Interviewer: A lone tyrosine sits among the strand residues of this site on Halomonas LptA, a lipopolysaccharide export protein. The target sequence is: MNASLRTALFALTLPLATAAMAQSQAPIEVEADRLDLDQRAGTAVYSGNVDIRQGEMQLRGERVEIQRNDAGELSRAIATGERAYLRNQLEDQETPMEGWARRIVYHVAERRVELIDQAELTQQGDRFQGGRLEYFIDQEVVQARSDVSGSDNQRIRMTLQPEQ

Our first baseline, an 81-residue minibinder, is: QRRAEEFRDTMRIETPEELEAVAEYKEELLQRRERGEAVRVSYDFNDPIQRNKGFLAFGDFLDLELELDEEEGTVTLRPPQ

A model of the two together, with the target as the first chain:
């Protein structure tokens, strides 16, 4: 019984961990019902109440698609759901950054997150809503764009104090 | 920021039956890679054997090296050399 000589923690992949805005060395835990791989297309799809966690980062959705480029590097992660959810707690913040959208796209090389369709993001007491939001992880900057008109839920909204 | 840190990822295989299935599947994946055969496969994670195969296949999808230690009953994913 020498299991105690190995690390009890298990990390699935480093590329996914690095891309998920989490601490690079924390183990990745994935909960899902199914994995579908297509190497010709360069895609891996987790489906069925997907919950991916690494350290203080969490990504949830009905479906998460992971894409790689020609060099074999993780290029994008796409979470979808009604709504998909993203959470990340930075060390110097009292509250986590949280995001909701029907589609959340993480662009690995840019460390940029897109929240698309019914998008909402909260950070340090600020709340952002719109049809499309962008979040730049390293700068902690939110950029909002209006992709729709005529609806308060789909126009760009910013609340720059705890008033939601 | 794009550079992945060196990664070592180890999964423990719970039973001898699962270990045998993992060893066979690892060889199948290597043969498919050698033949240039693209894999399109689904894994049901409610089945422990399929979950273990999914772990191997995802590591292969990311072009990681798959190390099987039959004595310890572990699979380790490593960056390519």
């Amino acid at each position: 019984m020498n299991a105690s000589l190995r690390t009890a923690l298990f990390a699935l992949t480093l590329p996914l961990a690095t891309a998920a805005m989490a601490q690079s060395q924390a183990p990745i835990e994935v909960e899902a019902d199914r994995l579908d791989l297509d190497q010709r297309a360069g895609t891996a799809v987790y489906s069925g109440n997907v919950d991916i966690r690494q350290g203080e980062m969490q990504l949830r959705g009905e479906r998460v698609e992971i894409q790689r480029n020609d060099a074999g590097e993780l290029s994008r992660a796409i979470a979808t759901g009604e709504r998909a959810y993203l959470r990340n707690q930075l060390e110097d913040q009292e509250t986590p950054m949280e995001g909701w959208a029907r589609r959340i796209v993480y662009h690995v090389a840019e460390r940029r997150v897109e929240l698309i369709d019914q998008a909402e993001l909260t950070q340090q007491g600020d709340r952002f809503q719109g049809g499309r939001l962008e979040y730049f992880i390293d700068q902690e900057v939110v950029q909002a764009r209006s992709d729709v008109s005529g609806s308060d839920n789909q126009r760009i909204r910013m609340t720059l104090q705890p008033e939601q | 920021q794009r550079r992945a840190e060196e990664f070592r990822d180890t999964m423990r295989i719970e039973t001898p039956e699962e270990l045998e299935a993992v060893a066979e599947y690892k060889e199948e994946l290597l043969q498919r890679r050698e033949r240039g055969e693209a894999v399109r496969v689904s894994y049901d994670f409610n089945d422990p054997i399929q979950r273990n195969k999914g772990f191997l296949a995802f590591g292969d999808f990311l072009d990681l090296e798959l190390e099987l230690d039959e004595e310890e009953g572990t699979v380790t994913l490593r960056p390519p050399q």

Designer: The structures and the changes in binding all come from computation, with nothing measured. Every mutation is in the binder, and each mutant is compared with the baseline, the best design so far.

Interviewer: Take tyrosine in place of Glu5, which has no stable contact, and arginine in place of Phe45, a loop residue against target Ala32, Asp33, Leu35 and Tyr46. What does that do to the complex?

Designer: It is predicted to weaken it greatly. No reliable pose emerges. Charge on a largely nonpolar patch may be responsible, but the mutations aren't separated.

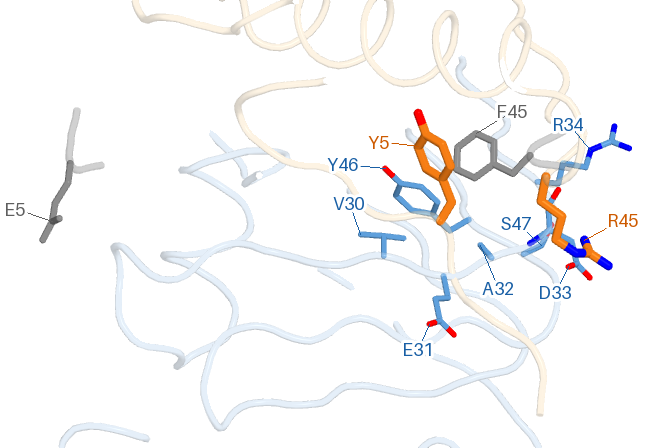
Arginine in place of Phe45, with tyrosine in place of Glu5, overlaid on the baseline pose near target Asp33 and Tyr46 (old side chain gray, new orange, target blue). Here and below, any dashes link polar atoms that lie close in one sampled model; some don't hold up in repeat predictions, and the text doesn't count them.

Interviewer: Would tyrosine in place of Gly54, a helix residue grazing target Leu35, help or hurt?

Designer: Hurt badly, the prediction says. The binder finds no convincing placement, perhaps because there is no room for a ring where this helix faces the target.

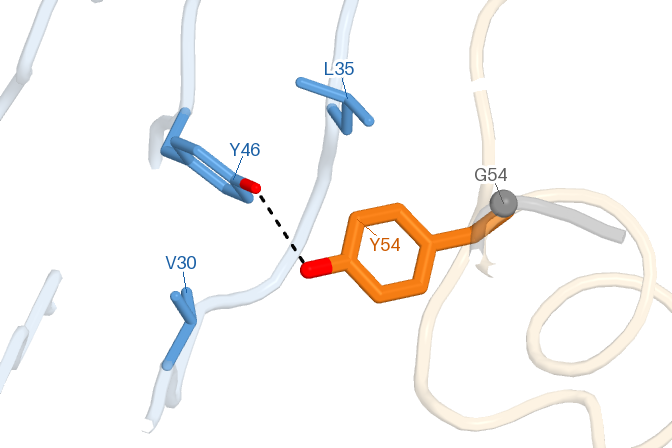
Tyrosine in place of Gly54, near target Val30, Leu35 and Tyr46.

Interviewer: True or false: leucine in place of Arg2, a loop residue without a lasting contact, weakens binding.

Designer: False, predicted binding strengthens, and this becomes the baseline. The pose shifts and Leu2 rests on target Ile28, plausibly a useful hydrophobic contact.

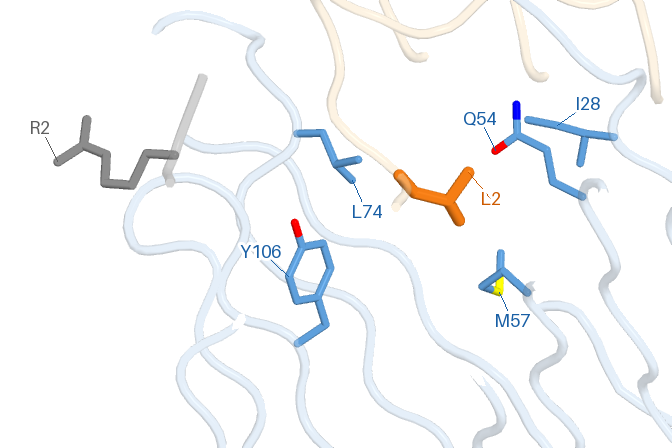
Leucine in place of Arg2, overlaid in the new pose near target Ile28, Met57 and Leu74.

Interviewer: Binder Arg8 brushes target Gln25 and Ala26. With glutamate in its place, how well does the mutant bind?

Designer: About as well, by prediction, so Arg8 stays. Glu8 holds no contact, and binder Asp63 loses its salt bridge to target Arg68, apparently at little cost.

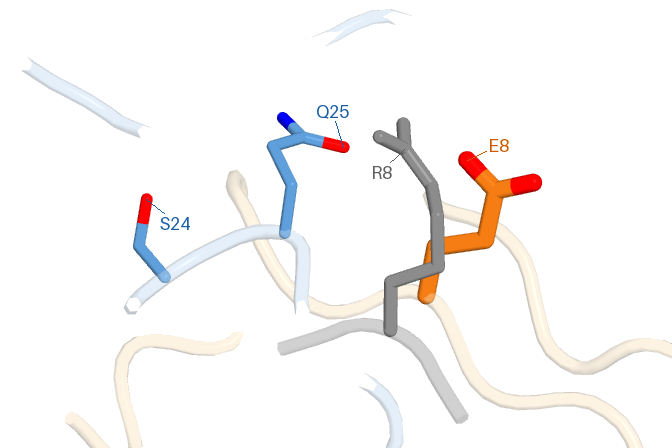
Glutamate in place of Arg8, near target Ser24 and Gln25.

Interviewer: Combine glutamate in place of Arg8 with arginine in place of Leu2, which touches target Ile28. Is that predicted to be the better binder?

Designer: No, comparable, and the baseline stands. The pose moves, Arg2 leaves Ile28, and Glu8 skims target Gln25 through Pro27. The contacts don't explain why giving up leucine costs so little here.

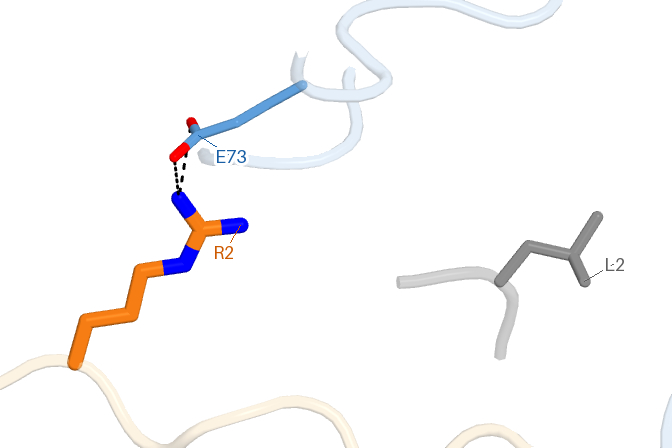
Arginine in place of Leu2, overlaid in the new pose near target Glu73.

Interviewer: Now lysine in place of Arg40, which lies against target Asp38, and leucine in place of Phe45, on the patch around target Tyr46. Better, worse or tie?

Designer: Better, as modelled, and both carry forward. Lys40 stays on Asp38. Leu45 keeps the ring's partners and adds target Arg34, while binder Asn46 gains a hydrogen bond to target Asp33. Leucine may fit more snugly, though neither mutation can take sole credit.

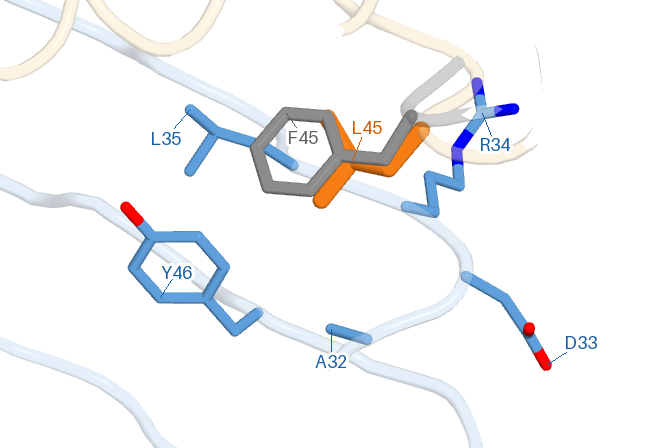
Leucine in place of Phe45, near target Ala32 through Leu35 and Tyr46.

Interviewer: Binder Ala38 sits in a loop against target Gln39 and Arg40. What does aspartate in its place do to the strength of the complex?

Designer: Nothing notable is predicted, so alanine stays. Asp38 touches only target Arg40, forming no salt bridge despite their opposite charges.

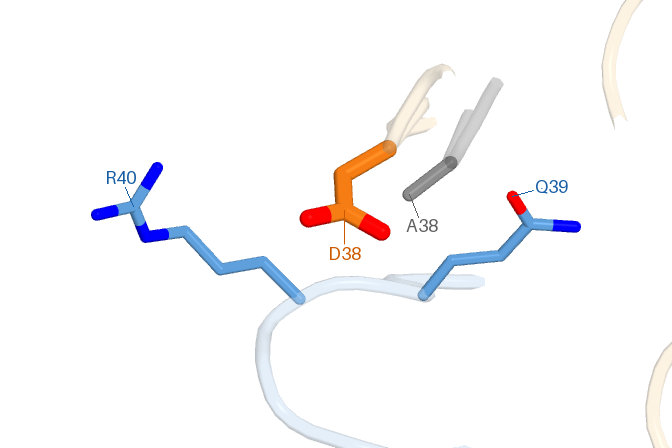
Aspartate in place of Ala38, near target Gln39 and Arg40.

Interviewer: Consider aspartate in place of Glu6, which grazes target Ser24 and Gln25, and arginine in place of Phe58, a helix residue on target Ala44, Tyr46 and Ile66. Help or hurt?

Designer: Neither, really, in the prediction, and neither is kept. Arg58 only skims target Ile28, Val30 and Tyr46, while Asp6 makes a backbone hydrogen bond with target Gln54. That bond might offset the lost packing, or the ring may be dispensable.

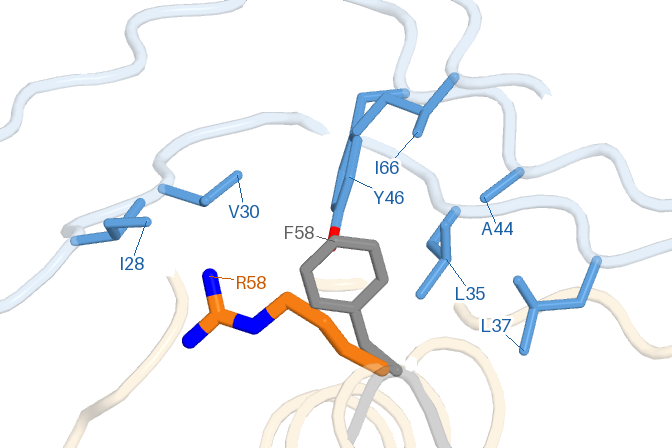
Arginine in place of Phe58, near target Ala44, Tyr46 and Ile66.

Interviewer: True or false: methionine in place of Ala57, which just reaches target Leu37 from the helix, weakens binding.

Designer: False; computed binding barely shifts, and alanine remains. Met57 lies against target Leu37 and Gln39, but the pose changes and binder Tyr43 loses Leu37. One contact seems to be traded for another.

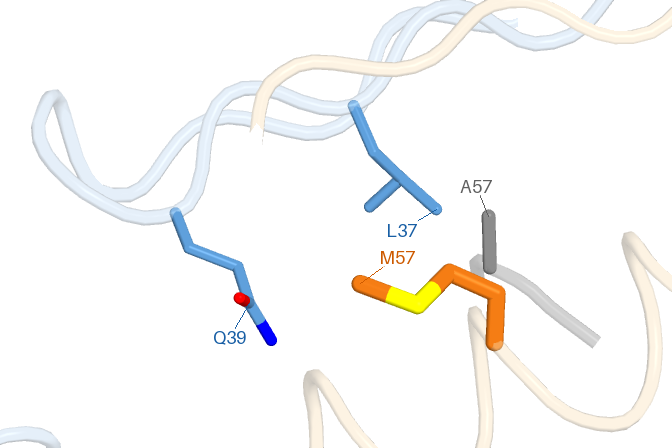
Methionine in place of Ala57, near target Leu37 and Gln39.

Interviewer: Put serine in place of Ala38, beside target Gln39 and Arg40, and isoleucine in place of Leu62, a helix residue on target Leu74. How well does this bind?

Designer: It is expected to bind about as before, leaving the baseline unchanged. The binder resettles, with Ser38 keeping only Arg40 and Ile62 still on Leu74. A similar hydrophobic side chain appears to serve there.

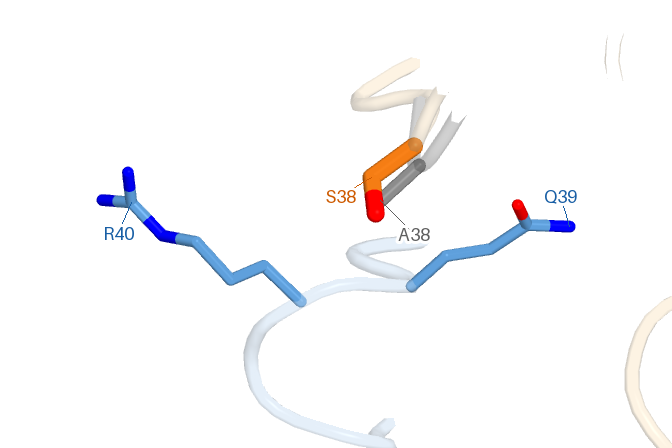
Serine in place of Ala38, near target Gln39 and Arg40.

Interviewer: With arginine in place of Pro79, a loop residue lacking any regular target partner, is the mutant predicted to bind better?

Designer: No, predicted comparable, so proline stays. The pose shifts, but arginine finds no partner either, which probably explains the indifference.

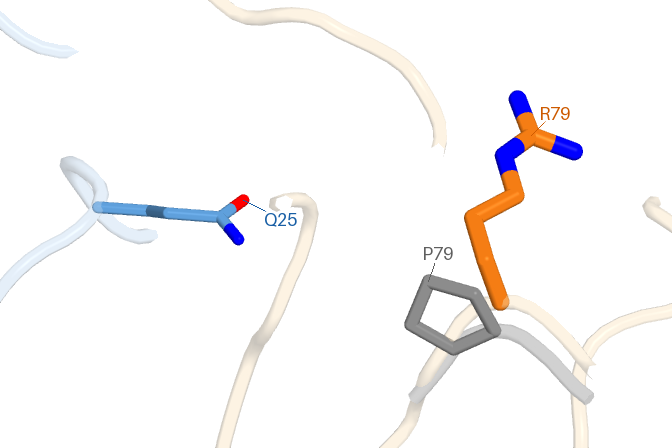
Arginine in place of Pro79, near target Gln25.

Interviewer: Binder Tyr43, on a strand, pairs its backbone with target Leu35 and covers both Leu35 and Leu37. Tag valine in its place: better, worse or tie.

Designer: A predicted tie, and tyrosine is retained. Val43 keeps both interactions with Leu35 but misses Leu37. As the pose adjusts, binder Ser42 also loses its hydrogen bond to target Arg34. Holding Leu35 seems to be enough.

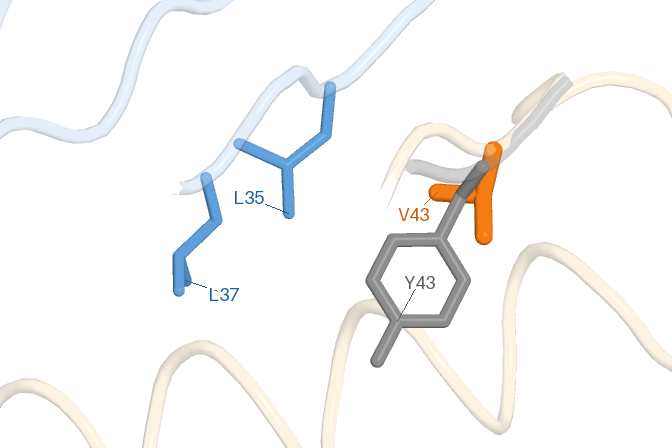
Valine in place of Tyr43, near target Leu35 and Leu37.

Interviewer: Binder Leu45 contacts target Ala32 through Leu35, plus Tyr46. What does valine in its place do to the complex?

Designer: Weakens it sharply, according to the model. The pose shifts, and Val45 keeps the backbone bond to target Asp33 and the nearby packing, but loses Tyr46. Valine is probably too short to reach what leucine and phenylalanine both touch.

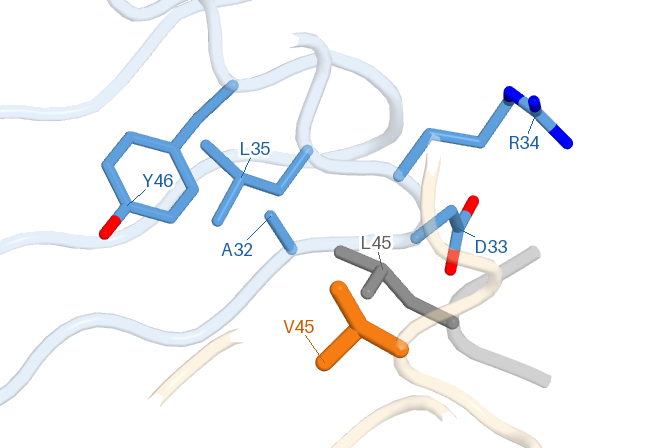
Valine in place of Leu45, near target Ala32 through Leu35 and Tyr46.

Interviewer: Would serine in place of Leu62, the partner of target Leu74, help or hurt?

Designer: Hurt, with a large predicted loss. Ser62 holds no contact and the binder moves. Its Thr10 gains target Glu29, but its Asp9 leaves target Ile28, and its Asp60 and Phe61 lose hydrogen bonds to target Gln39 and Arg68, respectively. Hydrophobic bulk here may steady the whole arrangement.

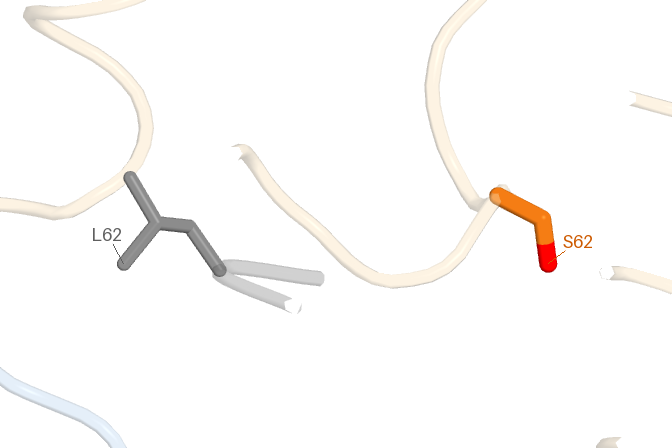
Serine in place of Leu62, overlaid in the new pose.

Interviewer: True or false: glutamate in place of Leu45, against target Leu35 and Tyr46, makes a weaker binder.

Designer: True, far weaker as predicted, so leucine stays. No dependable pose appears. Burying a carboxylate beside target Asp33 is likely costly, and the earlier arginine mutant is consistent with this patch disfavoring either charge.

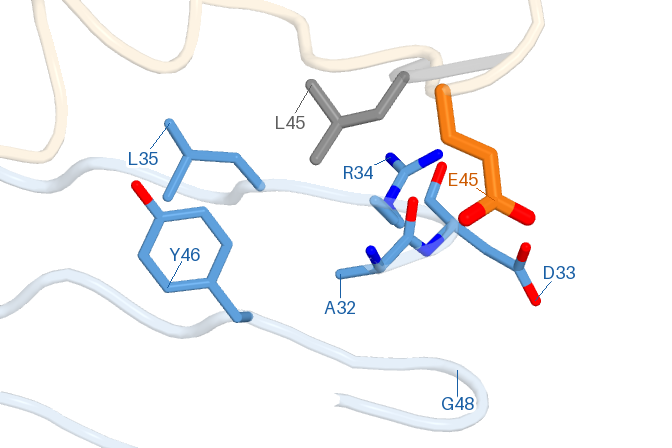
Glutamate in place of Leu45, overlaid on the baseline pose near target Asp33, Leu35 and Tyr46.

Interviewer: Binder Val41 pairs backbone to backbone with target Leu37. With glycine in its place, how well does the mutant bind?

Designer: Better than before, by prediction, making it the baseline. Gly41 keeps the same hydrogen bond, so the contacts don't explain the gain. Glycine usually destabilizes strands, but removing the side chain might ease crowding here.

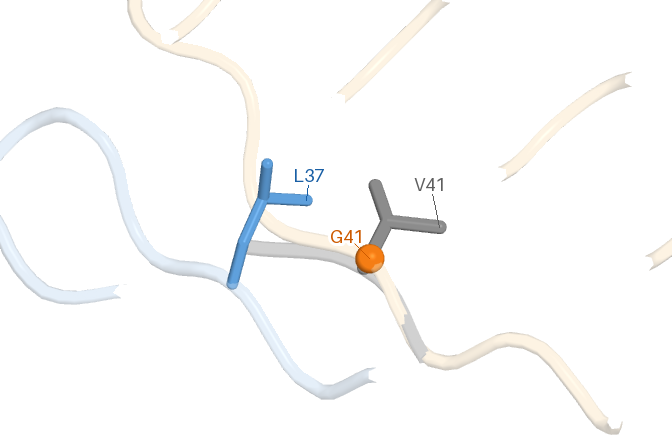
Glycine in place of Val41, near target Leu37.

Interviewer: Take phenylalanine in place of Tyr43, over target Leu35 and Leu37, and valine in place of Phe61, a helix residue touching target Leu37, Gln39, Gly42, Thr43, Ala44 and Arg68. Is this predicted to bind better?

Designer: No, predicted much worse, and neither is kept. Phe43 preserves its contacts. Val61 retains the backbone bond to Arg68 but nestles against only Leu37 and Gln39. In the shifted pose, binder Leu62 meets Arg68 and binder Asp60 loses its bond to Gln39. Losing the broad ring at 61 is the likelier cause, though it isn't isolated.

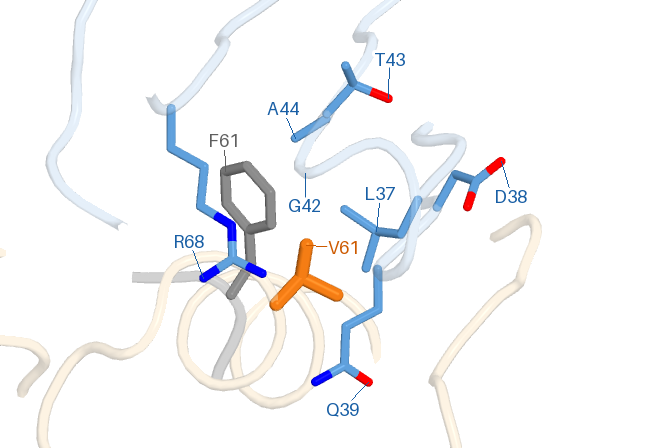
Valine in place of Phe61, near target Leu37, Gln39, Ala44 and Arg68.

Interviewer: Which design comes out best overall?

Designer: The one carrying Leu2, Lys40, Gly41 and Leu45, predicted to bind far better than the start, with a confidently modelled interface: QLRAEEFRDTMRIETPEELEAVAEYKEELLQRRERGEAVKGSYDLNDPIQRNKGFLAFGDFLDLELELDEEEGTVTLRPPQ

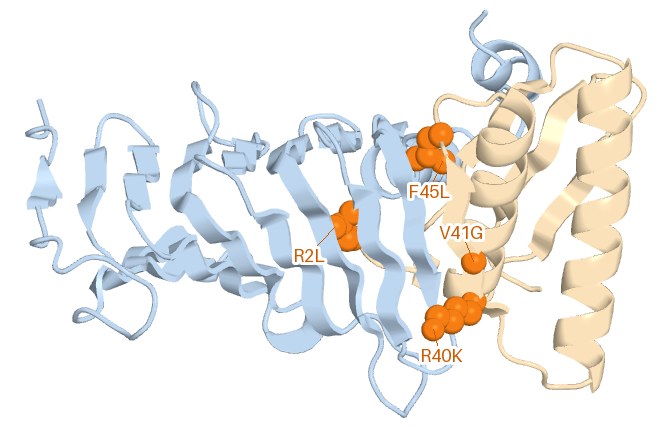
The whole final complex, with the target pale blue, the binder pale orange and side chains that differ from the start as orange spheres.

Interviewer: What does this target want from a binder?

Designer: The predictions favor backbone pairing, with binder positions 39, 41, 43 and 45 bonded to target Gln39, Leu37, Leu35 and Asp33, respectively. Side chains along the strand can be small: glycine is preferred to valine at 41, and valine is tolerated at 43.

They also favor hydrophobic side chains around that pairing. Binder position 45 wants one long enough to reach target Tyr46, such as leucine. Position 62 wants leucine or isoleucine against target Leu74, and 61 probably wants a broad aromatic ring. Leucine at 2 is a less certain preference, since its contact with target Ile28 doesn't persist in the final complex. The changes at binder positions 8, 38, 57 and 79 make little difference.

The predictions argue against charge or a short side chain at binder position 45, a small polar residue at 62, a bulky ring at 54 and, probably, shrinking Phe61.